# Substitutions in a minibinder against 7,8-dihydroneopterin aldolase

The target is 7,8-dihydroneopterin aldolase.

Target sequence: MFVLPPWNEPEPLRCLFVRNMLLDAYIGVFEHEQGVTQRIRVNVAFGVADDVTQGVGADDLERTVSYERVVLLIRELVAQGHVALVETLAERIAQGVLADRRVRITRVRVEKLDIFDDAESVGVEIERRNPAA

Starting binder sequence: SMSPYQYLAQIVIWMNELGDNEEAWDKLIRANDIANALIDMDEDSEEGKELMAELEKLYEEIKAIHEAHKAEQEKEAKQ

In silico complex, binder last:
């Protein structure tokens, strides 16, 4: 299961996520990986400060940090071109998620799905935090 | 023309590649703040247009710094 790491600060967080996002990416260092895409799978969980007001504007919570902006950011990062290391893409995604100062913590997993016949995937998983401003 | 998401993605990539390069760092931070603000704002508002113009200027400045950094790296590799 892919979930946010433990949050031991007094501030409550709302957890948002993008689960099992499939993309075609130019990624990898091997000669056969050059000039062609391969399937990757991305998982992102991220925590935002949960500033609950007295029920006013409940329908407007959609205007807070949303998973849609994370999905669009991931698409743009993948579209920027060939990435040699899966770790580089994971780091870019984590930094892009945390570039929104409302986000306090994120966990990112990037998997390559087509590398080995006898492994479902290989990849990296990282977690990153914004320090208190 | 580039969307705020396209600016943000490129800024993130440049932050990774330039790190805390002193010439670029303050520009990258400001550009990041502007791009995030524009995602949540009406780009056609007076403030949105002003921020977009500032972002476009910063983008070109950072691009030039990155190109010079890349050229210097290539020159050192040939020596």
């Amino acid at each position: 299961m892919f979930v946010l790491p433990p949050w031991n600060e007094p501030e409550p967080l709302r957890c948002l996520f993008v689960r099992n996002m499939l993309l075609d990416a130019y990624i990898g260092v091997f000669e056969h990986e050059q000039g062609v895409t391969q399937r990757i799978r991305v998982n992102v969980a991220f925590g935002v400060a949960d500033d609950v007001t007295q029920g006013v504007g409940a329908d407007d919570l959609e205007r807070t940090v949303s998973y849609e902006r994370v999905v669009l950011l991931i698409r743009e990062l993948v579209a920027q071109g060939h990435v040699a290391l899966v770790e580089t893409l994971a780091e870019r995604i984590a930094q892009g998620v945390l570039a929104d100062r409302r986000v306090r913590i994120t966990r990112v997993r990037v998997e390559k799905l087509d590398i080995f016949d006898d492994a479902e995937s290989v990849g990296v998983e990282i977690e990153r935090r914004n320090p208190a401003a | 023309s580039m969307s705020p998401y396209q600016y943000l993605a490129q800024i993130v990539i440049w932050m990774n590649e330039l790190g805390d390069n002193e010439e670029a760092w303050d520009k990258l931070i400001r550009a990041n703040d502007i791009a995030n603000a524009l995602i949540d704002m009406d780009e056609d508002s007076e403030e949105g247009k002003e921020l977009m113009a500032e972002l476009e200027k910063l983008y070109e400045e950072i691009k030039a710094i990155h190109e010079a950094h890349k050229a210097e790296q290539e020159k050192e590799a040939k020596q």

Every structure and outcome here is a computed prediction, and none has been tested by experiment.

## D40S

The D40S mutant is predicted to bind the target worse than the starting design, our first reference. Binder D40, on helix 2, forms salt bridges with target R69 and R102. Serine is shorter and uncharged, and the mutant has no reliable placement on the target, plausibly because that attraction is gone. D40 stays.

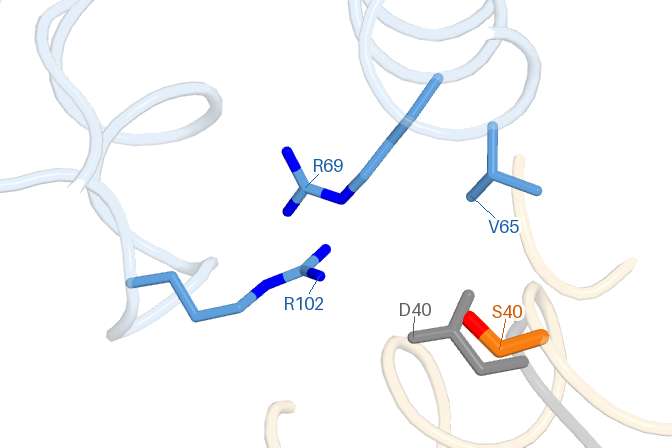
D40S, with the old side chain in gray, the new one in orange, and target V65, R69 and R102 in blue. Only one of the repeated predictions is pictured each time, with dashes for its possible hydrogen bonds; the description keeps to bonds found in a majority of the models.

## L8K and I39A

In terms of predicted binding, L8K with I39A is a large step backward from the reference. Binder L8, on helix 1, rests against target L73, and binder I39, on helix 2, against target R69. The mutant's position is uncertain. Placing a charge beside a leucine and trimming a hydrophobic side chain could each be costly, and neither substitution is kept.

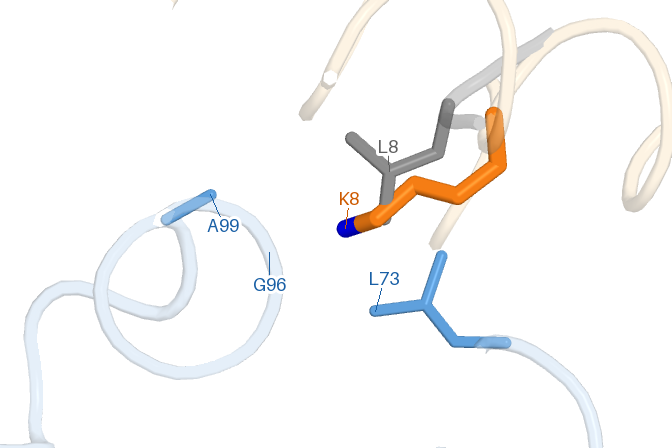
L8K, with target L73, G96 and A99.

## Q6K and N36S

Q6K and N36S together are predicted to make the binder more potent at binding the target. On helix 1, K6 lies against target E76 as glutamine does, but brings a complementary charge. On helix 2, the smaller S36 preserves asparagine's hydrogen bonds to target R69 and the backbone of A99.

Elsewhere, binder L8 gains contact with target A99, while binder V12 leaves target G96. Either substitution could account for the gain, and both enter the reference.

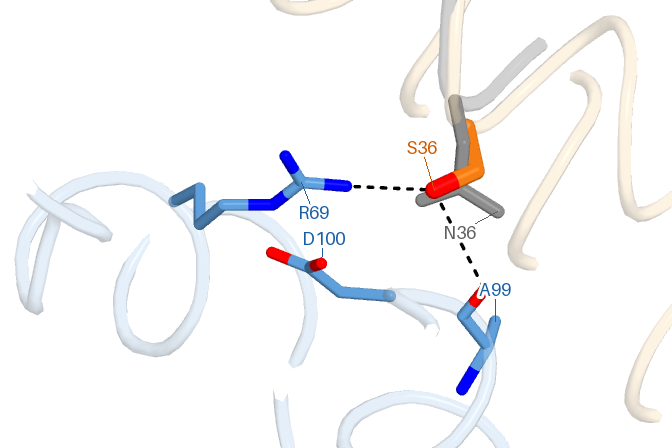
N36S, with target R69, A99 and D100.

## N32L

If the binder undergoes N32L, its complex with the target is expected to form far more readily. On helix 2, N32 touches target A99, whereas leucine reaches D100 as well.

The interface also shifts. Binder Y5 meets target L73, binder A9 meets target Q80, and binder K6 gains a backbone hydrogen bond with that glutamine. Binder L8 and V12 lose contact with target A99 and Q95, respectively, and binder S36 loses its bond to the A99 backbone. The benefit may therefore reflect both local packing and a better overall seating. This mutant becomes the reference.

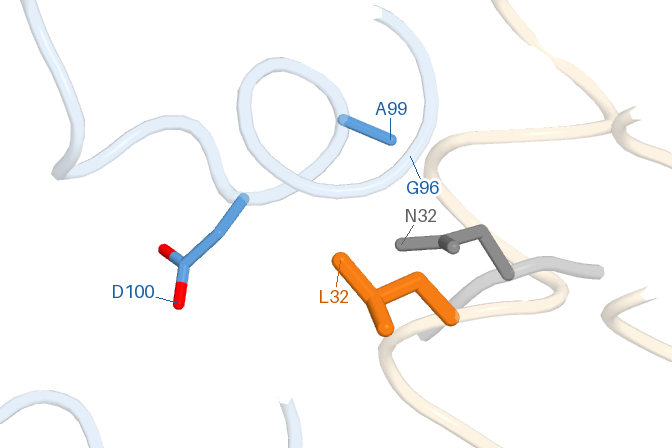
N32L, with the old binder laid onto the new pose beside target G96, A99 and D100.

## N16M

The N16M mutant is predicted to bind much worse than the reference. Binder N16, on helix 1, lies against target R92 and hydrogen-bonds with Q95, partly through backbone. Methionine spreads over target E91, R92 and Q95 without those bonds, and binder M15 loses its contact with Q95. Broader packing seems a poor exchange for polar pairing here, so N16 remains.

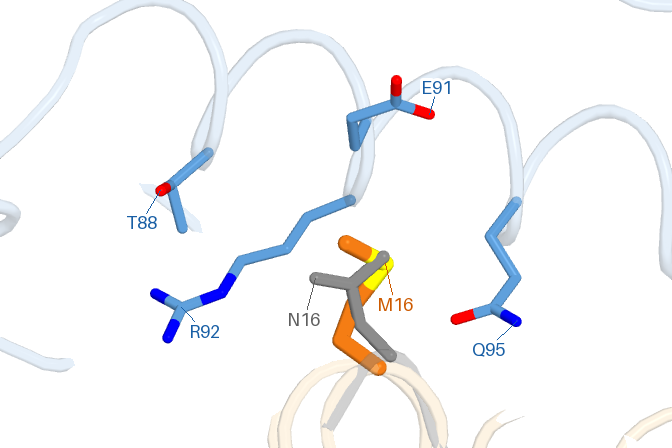
N16M, with target T88, E91, R92 and Q95.

## A9L and V12R

For modelled binding, A9L with V12R is a major setback. Both are small residues on helix 1: A9 fits against target E76, L77 and Q80, and V12 against target L77 and R92. No dependable complex emerges for the mutant. Larger side chains may crowd this surface, and arginine may also repel target R92. The reference is unchanged.

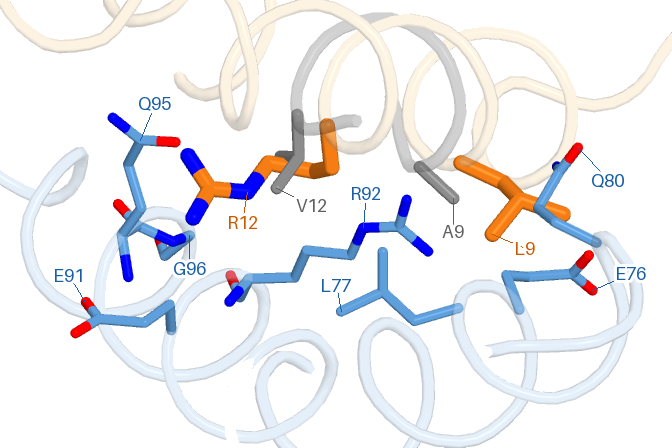
V12R and A9L laid onto the earlier design's pose, with target residues including E76, L77, Q80 and R92.

## L32F

L32F is predicted to leave the binder far less potent at binding than the reference. Leucine on helix 2 nestles against target A99 and D100, but with phenylalanine the binder cannot be placed with any certainty. Since both are hydrophobic, the likely difficulty is the ring's size and rigidity. The substitution is dropped.

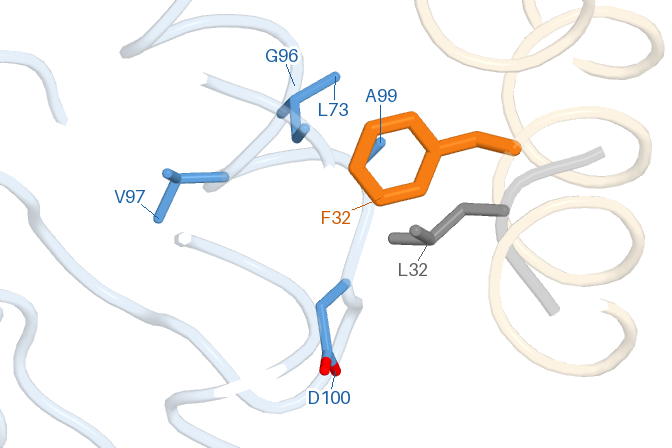
L32F laid onto the earlier design's pose, with target L73, G96, V97, A99 and D100.

## K49Q

With K49Q, the complex is expected to form about as readily as before. Binder position 49 is on helix 3, where neither lysine nor glutamine makes lasting contact with the target. That probably explains why removing the charge matters so little. The reference keeps K49.

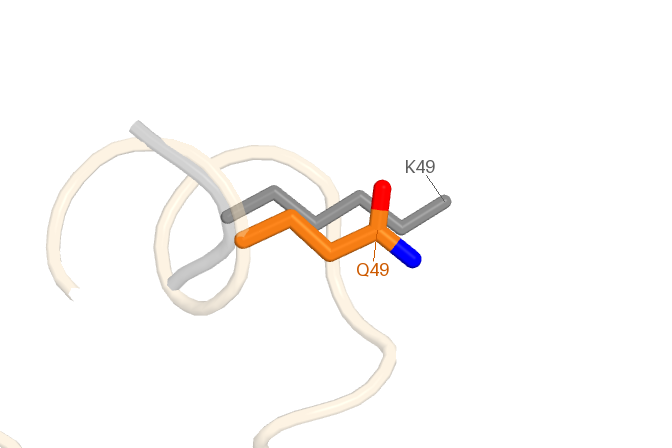
K49Q, with no target residue close enough to be drawn.

## V12M

The V12M mutant is predicted to bind far worse than the reference. Valine on helix 1 sits against target L77 and R92, while methionine leaves the binding arrangement unresolved. Because this substitution comes alone and adds no charge, it suggests that the site needs a compact side chain. V12 is retained.

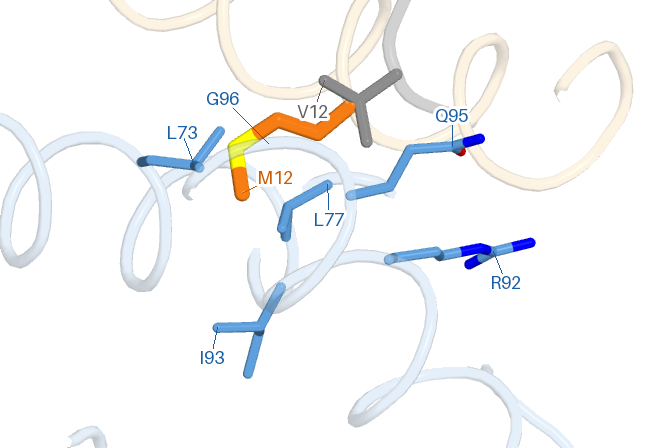
V12M laid onto the earlier design's pose, with target residues including L77, R92 and G96.

## Q10N and D33Q

In computed binding, Q10N with D33Q falls far behind the reference. Binder Q10, on helix 1, only grazes target Q80. Binder D33, on helix 2, forms a salt bridge with target R101 in the starting design but has no consistent partner in this reference. These sparse contacts do not explain why the mutant lacks a clear binding mode. Both substitutions are discarded.

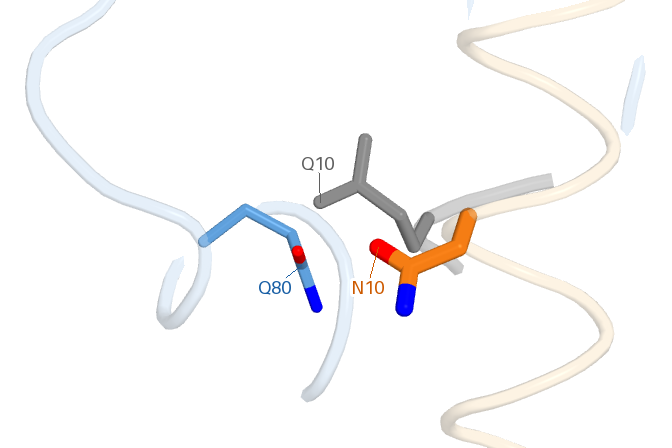
Q10N, with target Q80.

## M15I and E17D

M15I and E17D are predicted to leave the binder about as potent at binding as the reference. On helix 1, M15 leans on target Q95, which isoleucine only brushes. Binder E17 has a marginal contact with target R92 that the shorter aspartate does not sustain. These contacts appear to contribute little, and the reference stays as it is.

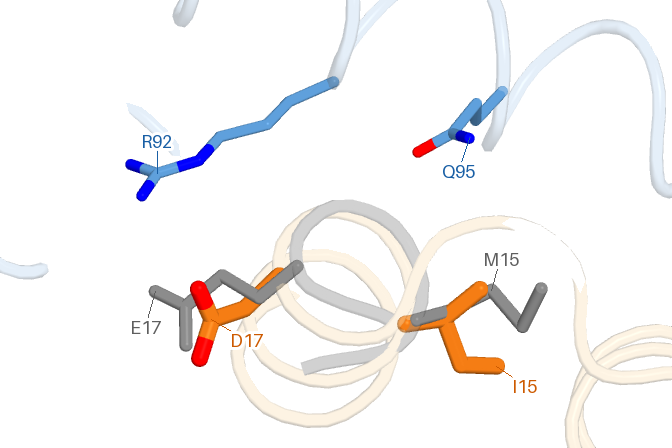
M15I and E17D, with target R92 and Q95.

## Q10Y and M15Y

If the binder takes on Q10Y and M15Y, its complex is expected to form much less readily. On helix 1, Y10 turns a glancing contact with target Q80 into packing and a hydrogen bond, while Y15 takes methionine's place against target Q95.

However, the backbone hydrogen bonds linking binder K6 to target Q80 and binder N16 to target Q95 disappear, as does binder W25's contact with Q95. The rings may gain local contact at their neighbors' expense. Neither is adopted.

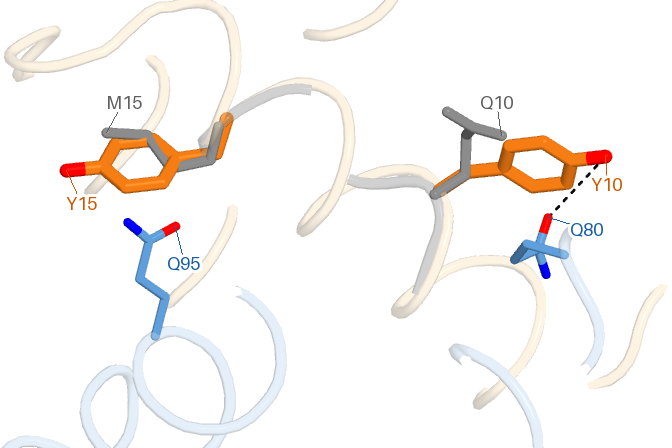
Q10Y and M15Y, with target Q80 and Q95.

## M15F and E17D

The mutant carrying M15F and E17D is predicted to bind far worse than the reference. Its position is too uncertain to show what becomes of binder M15's contact with target Q95, or binder E17's faint one with target R92. E17D is tolerated alongside M15I, so suspicion falls on the aromatic ring, although M15F is not tested alone. The pair is set aside.

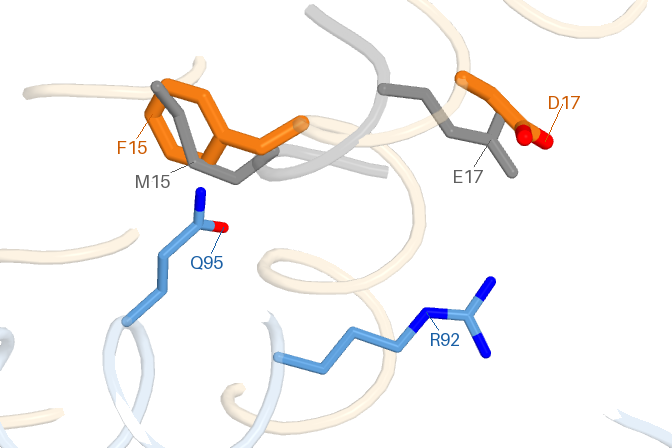
M15F and E17D, with target R92 and Q95.

## L18M and L32Q

In terms of predicted binding, L18M with L32Q is an improvement over the reference. Position 18, on helix 1, has no persistent target contact with either side chain. On helix 2, Q32 keeps leucine's contacts with target A99 and D100 and adds a hydrogen bond to target R69.

Binder K6 loses its backbone hydrogen bond with target Q80, and binder A9 and M15 no longer rest on target Q80 and Q95, respectively. The new bond is a plausible source of the gain, but a contribution from L18M cannot be excluded. Both substitutions join the reference.

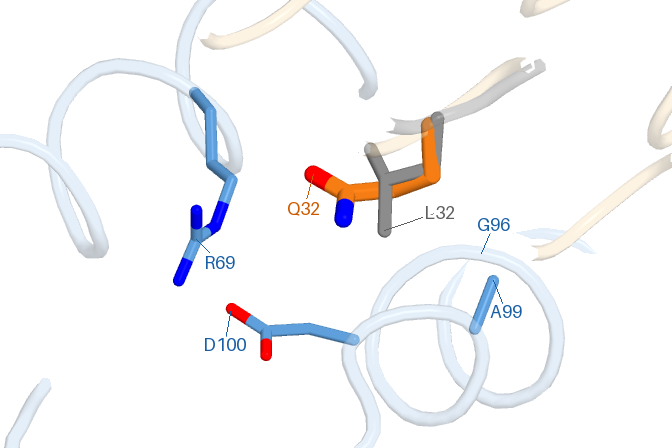
L32Q, with target R69, G96, A99 and D100.

## S36V and K75A

S36V and K75A leave predicted binding potency roughly unchanged. On helix 2, valine replaces serine's hydrogen bond to target R69 with packing against the same residue, perhaps an even trade. Binder position 75, on helix 3, has no regular target partner before or after. Neither substitution is carried forward.

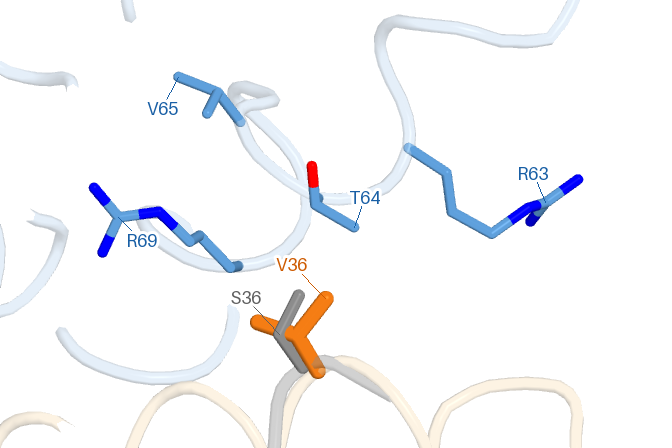
S36V, with target R63, T64, V65 and R69.

## N16M and S36V

With N16M and S36V, the complex is expected to form less readily. Binder M16 keeps contact with target R92 and adds E91, but lacks the backbone hydrogen bond with Q95. Binder V36 gives up serine's bond to target R69 and settles against A99 and D100.

Binder D33 and D40 regain salt bridges with target R101 and R69, respectively, while binder Y5, V12 and W25 lose their respective contacts with target L73, L77 and L98. The decline agrees with the result for N16M alone, and suggests that salt bridges do not repay these losses. The reference stands.

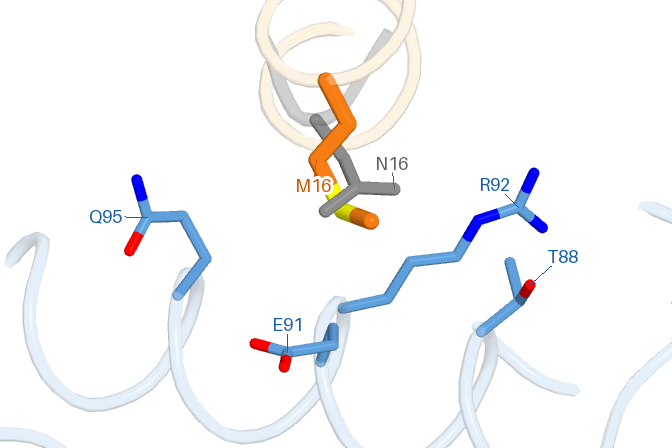
N16M, with target T88, E91, R92 and Q95.

## D40W

The D40W mutant is predicted to bind much worse. In this reference, D40 on helix 2 lies near target E68, another negative charge, so replacing it might seem helpful. Yet tryptophan yields no well-defined complex. Bulk may contribute, but the small serine also fares poorly, hinting that aspartate's charge is useful near the target's arginines. D40 is kept.

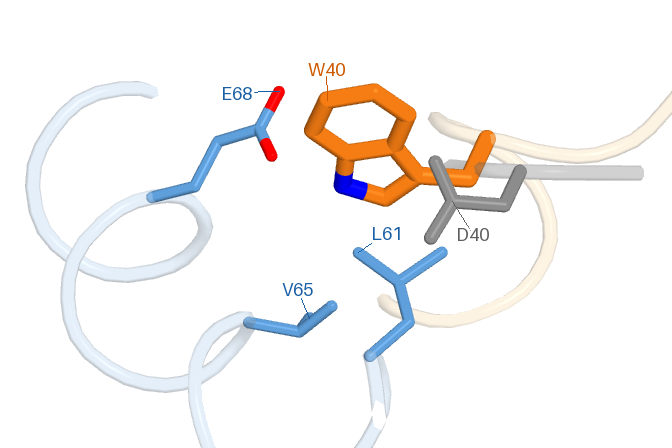
D40W laid onto the earlier design's pose, with target L61, V65 and E68.

## K6Q and W25V

For modelled binding, K6Q with W25V is a large loss. Binder K6, on helix 1, only skims target E76 and Q80, whereas W25, on helix 2, covers target L98 and A99. The mutant has no trustworthy placement. Valine probably cannot span the same hydrophobic patch, though losing lysine's charge may matter too. Neither substitution is retained.

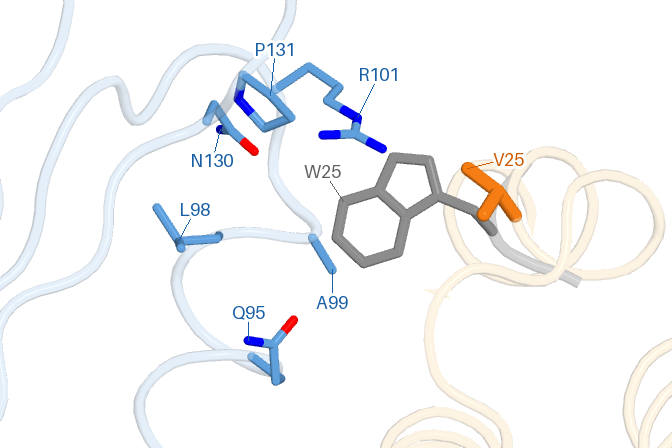
W25V, with target residues including Q95, L98, A99 and R101.

## V12Q

V12Q is predicted to render the binder far less potent at binding than the reference. Here V12, on helix 1, tucks against target L77, R92 and G96, and with glutamine the binder finds no convincing fit. Like arginine and methionine, glutamine is longer than valine, which again points to limited room. V12 stays.

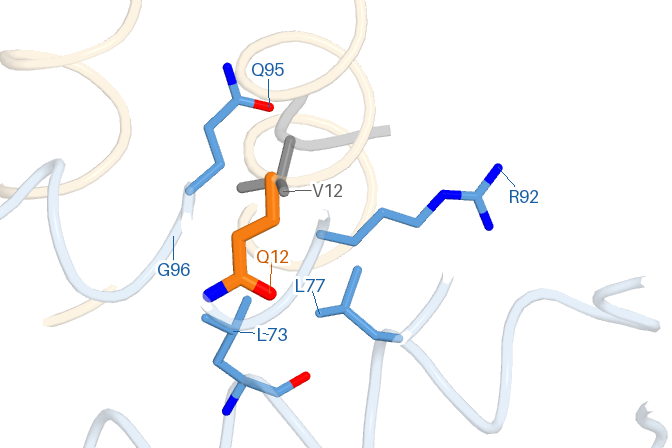
V12Q laid onto the earlier design's pose, with target L73, L77, R92, Q95 and G96.

## The design carrying Q6K, L18M, N32Q and N36S

The best design overall is: SMSPYKYLAQIVIWMNEMGDNEEAWDKLIRAQDIASALIDMDEDSEEGKELMAELEKLYEEIKAIHEAHKAEQEKEAKQ

It is predicted to bind far better than the starting design, and its interface is modelled with confidence.

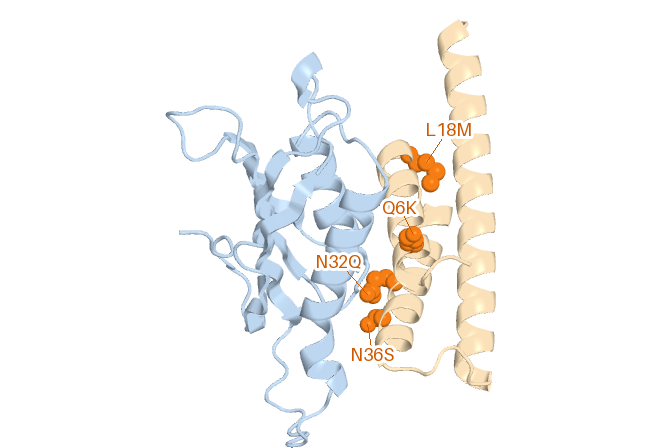
The whole final complex, with the target in pale blue, the binder in pale orange, and side chains that differ from the start as orange spheres.

## What this target wants from a binder

The predictions favor an interface carried by binder helices 1 and 2. On helix 1, aromatic Y5 covers target R69, L72 and L73, while A9, V12 and I13 gather around target L77. Compact valine is preferred at binder position 12 over every longer residue tried. At binder position 16, asparagine, with its hydrogen bonding to target Q95, is favored over methionine.

On helix 2, hydrophobic W25, L28 and I29 surround target A99. Binder position 32 suits a medium-sized side chain, leucine or glutamine, that reaches target A99 and D100. Target R69 is held by hydrogen bonds with binder Q32 and S36 and by packing from I39, although valine can be tolerated at position 36. Aspartate is favored over serine or tryptophan at binder position 40.

The predictions argue against aromatic rings at binder position 32 and probably 15. Less certainly, because the evidence comes from paired substitutions, they discourage charging binder L8, enlarging A9, or shrinking W25 or I39. Overall, they favor modest changes that add contact while preserving the close hydrophobic fit of both helices.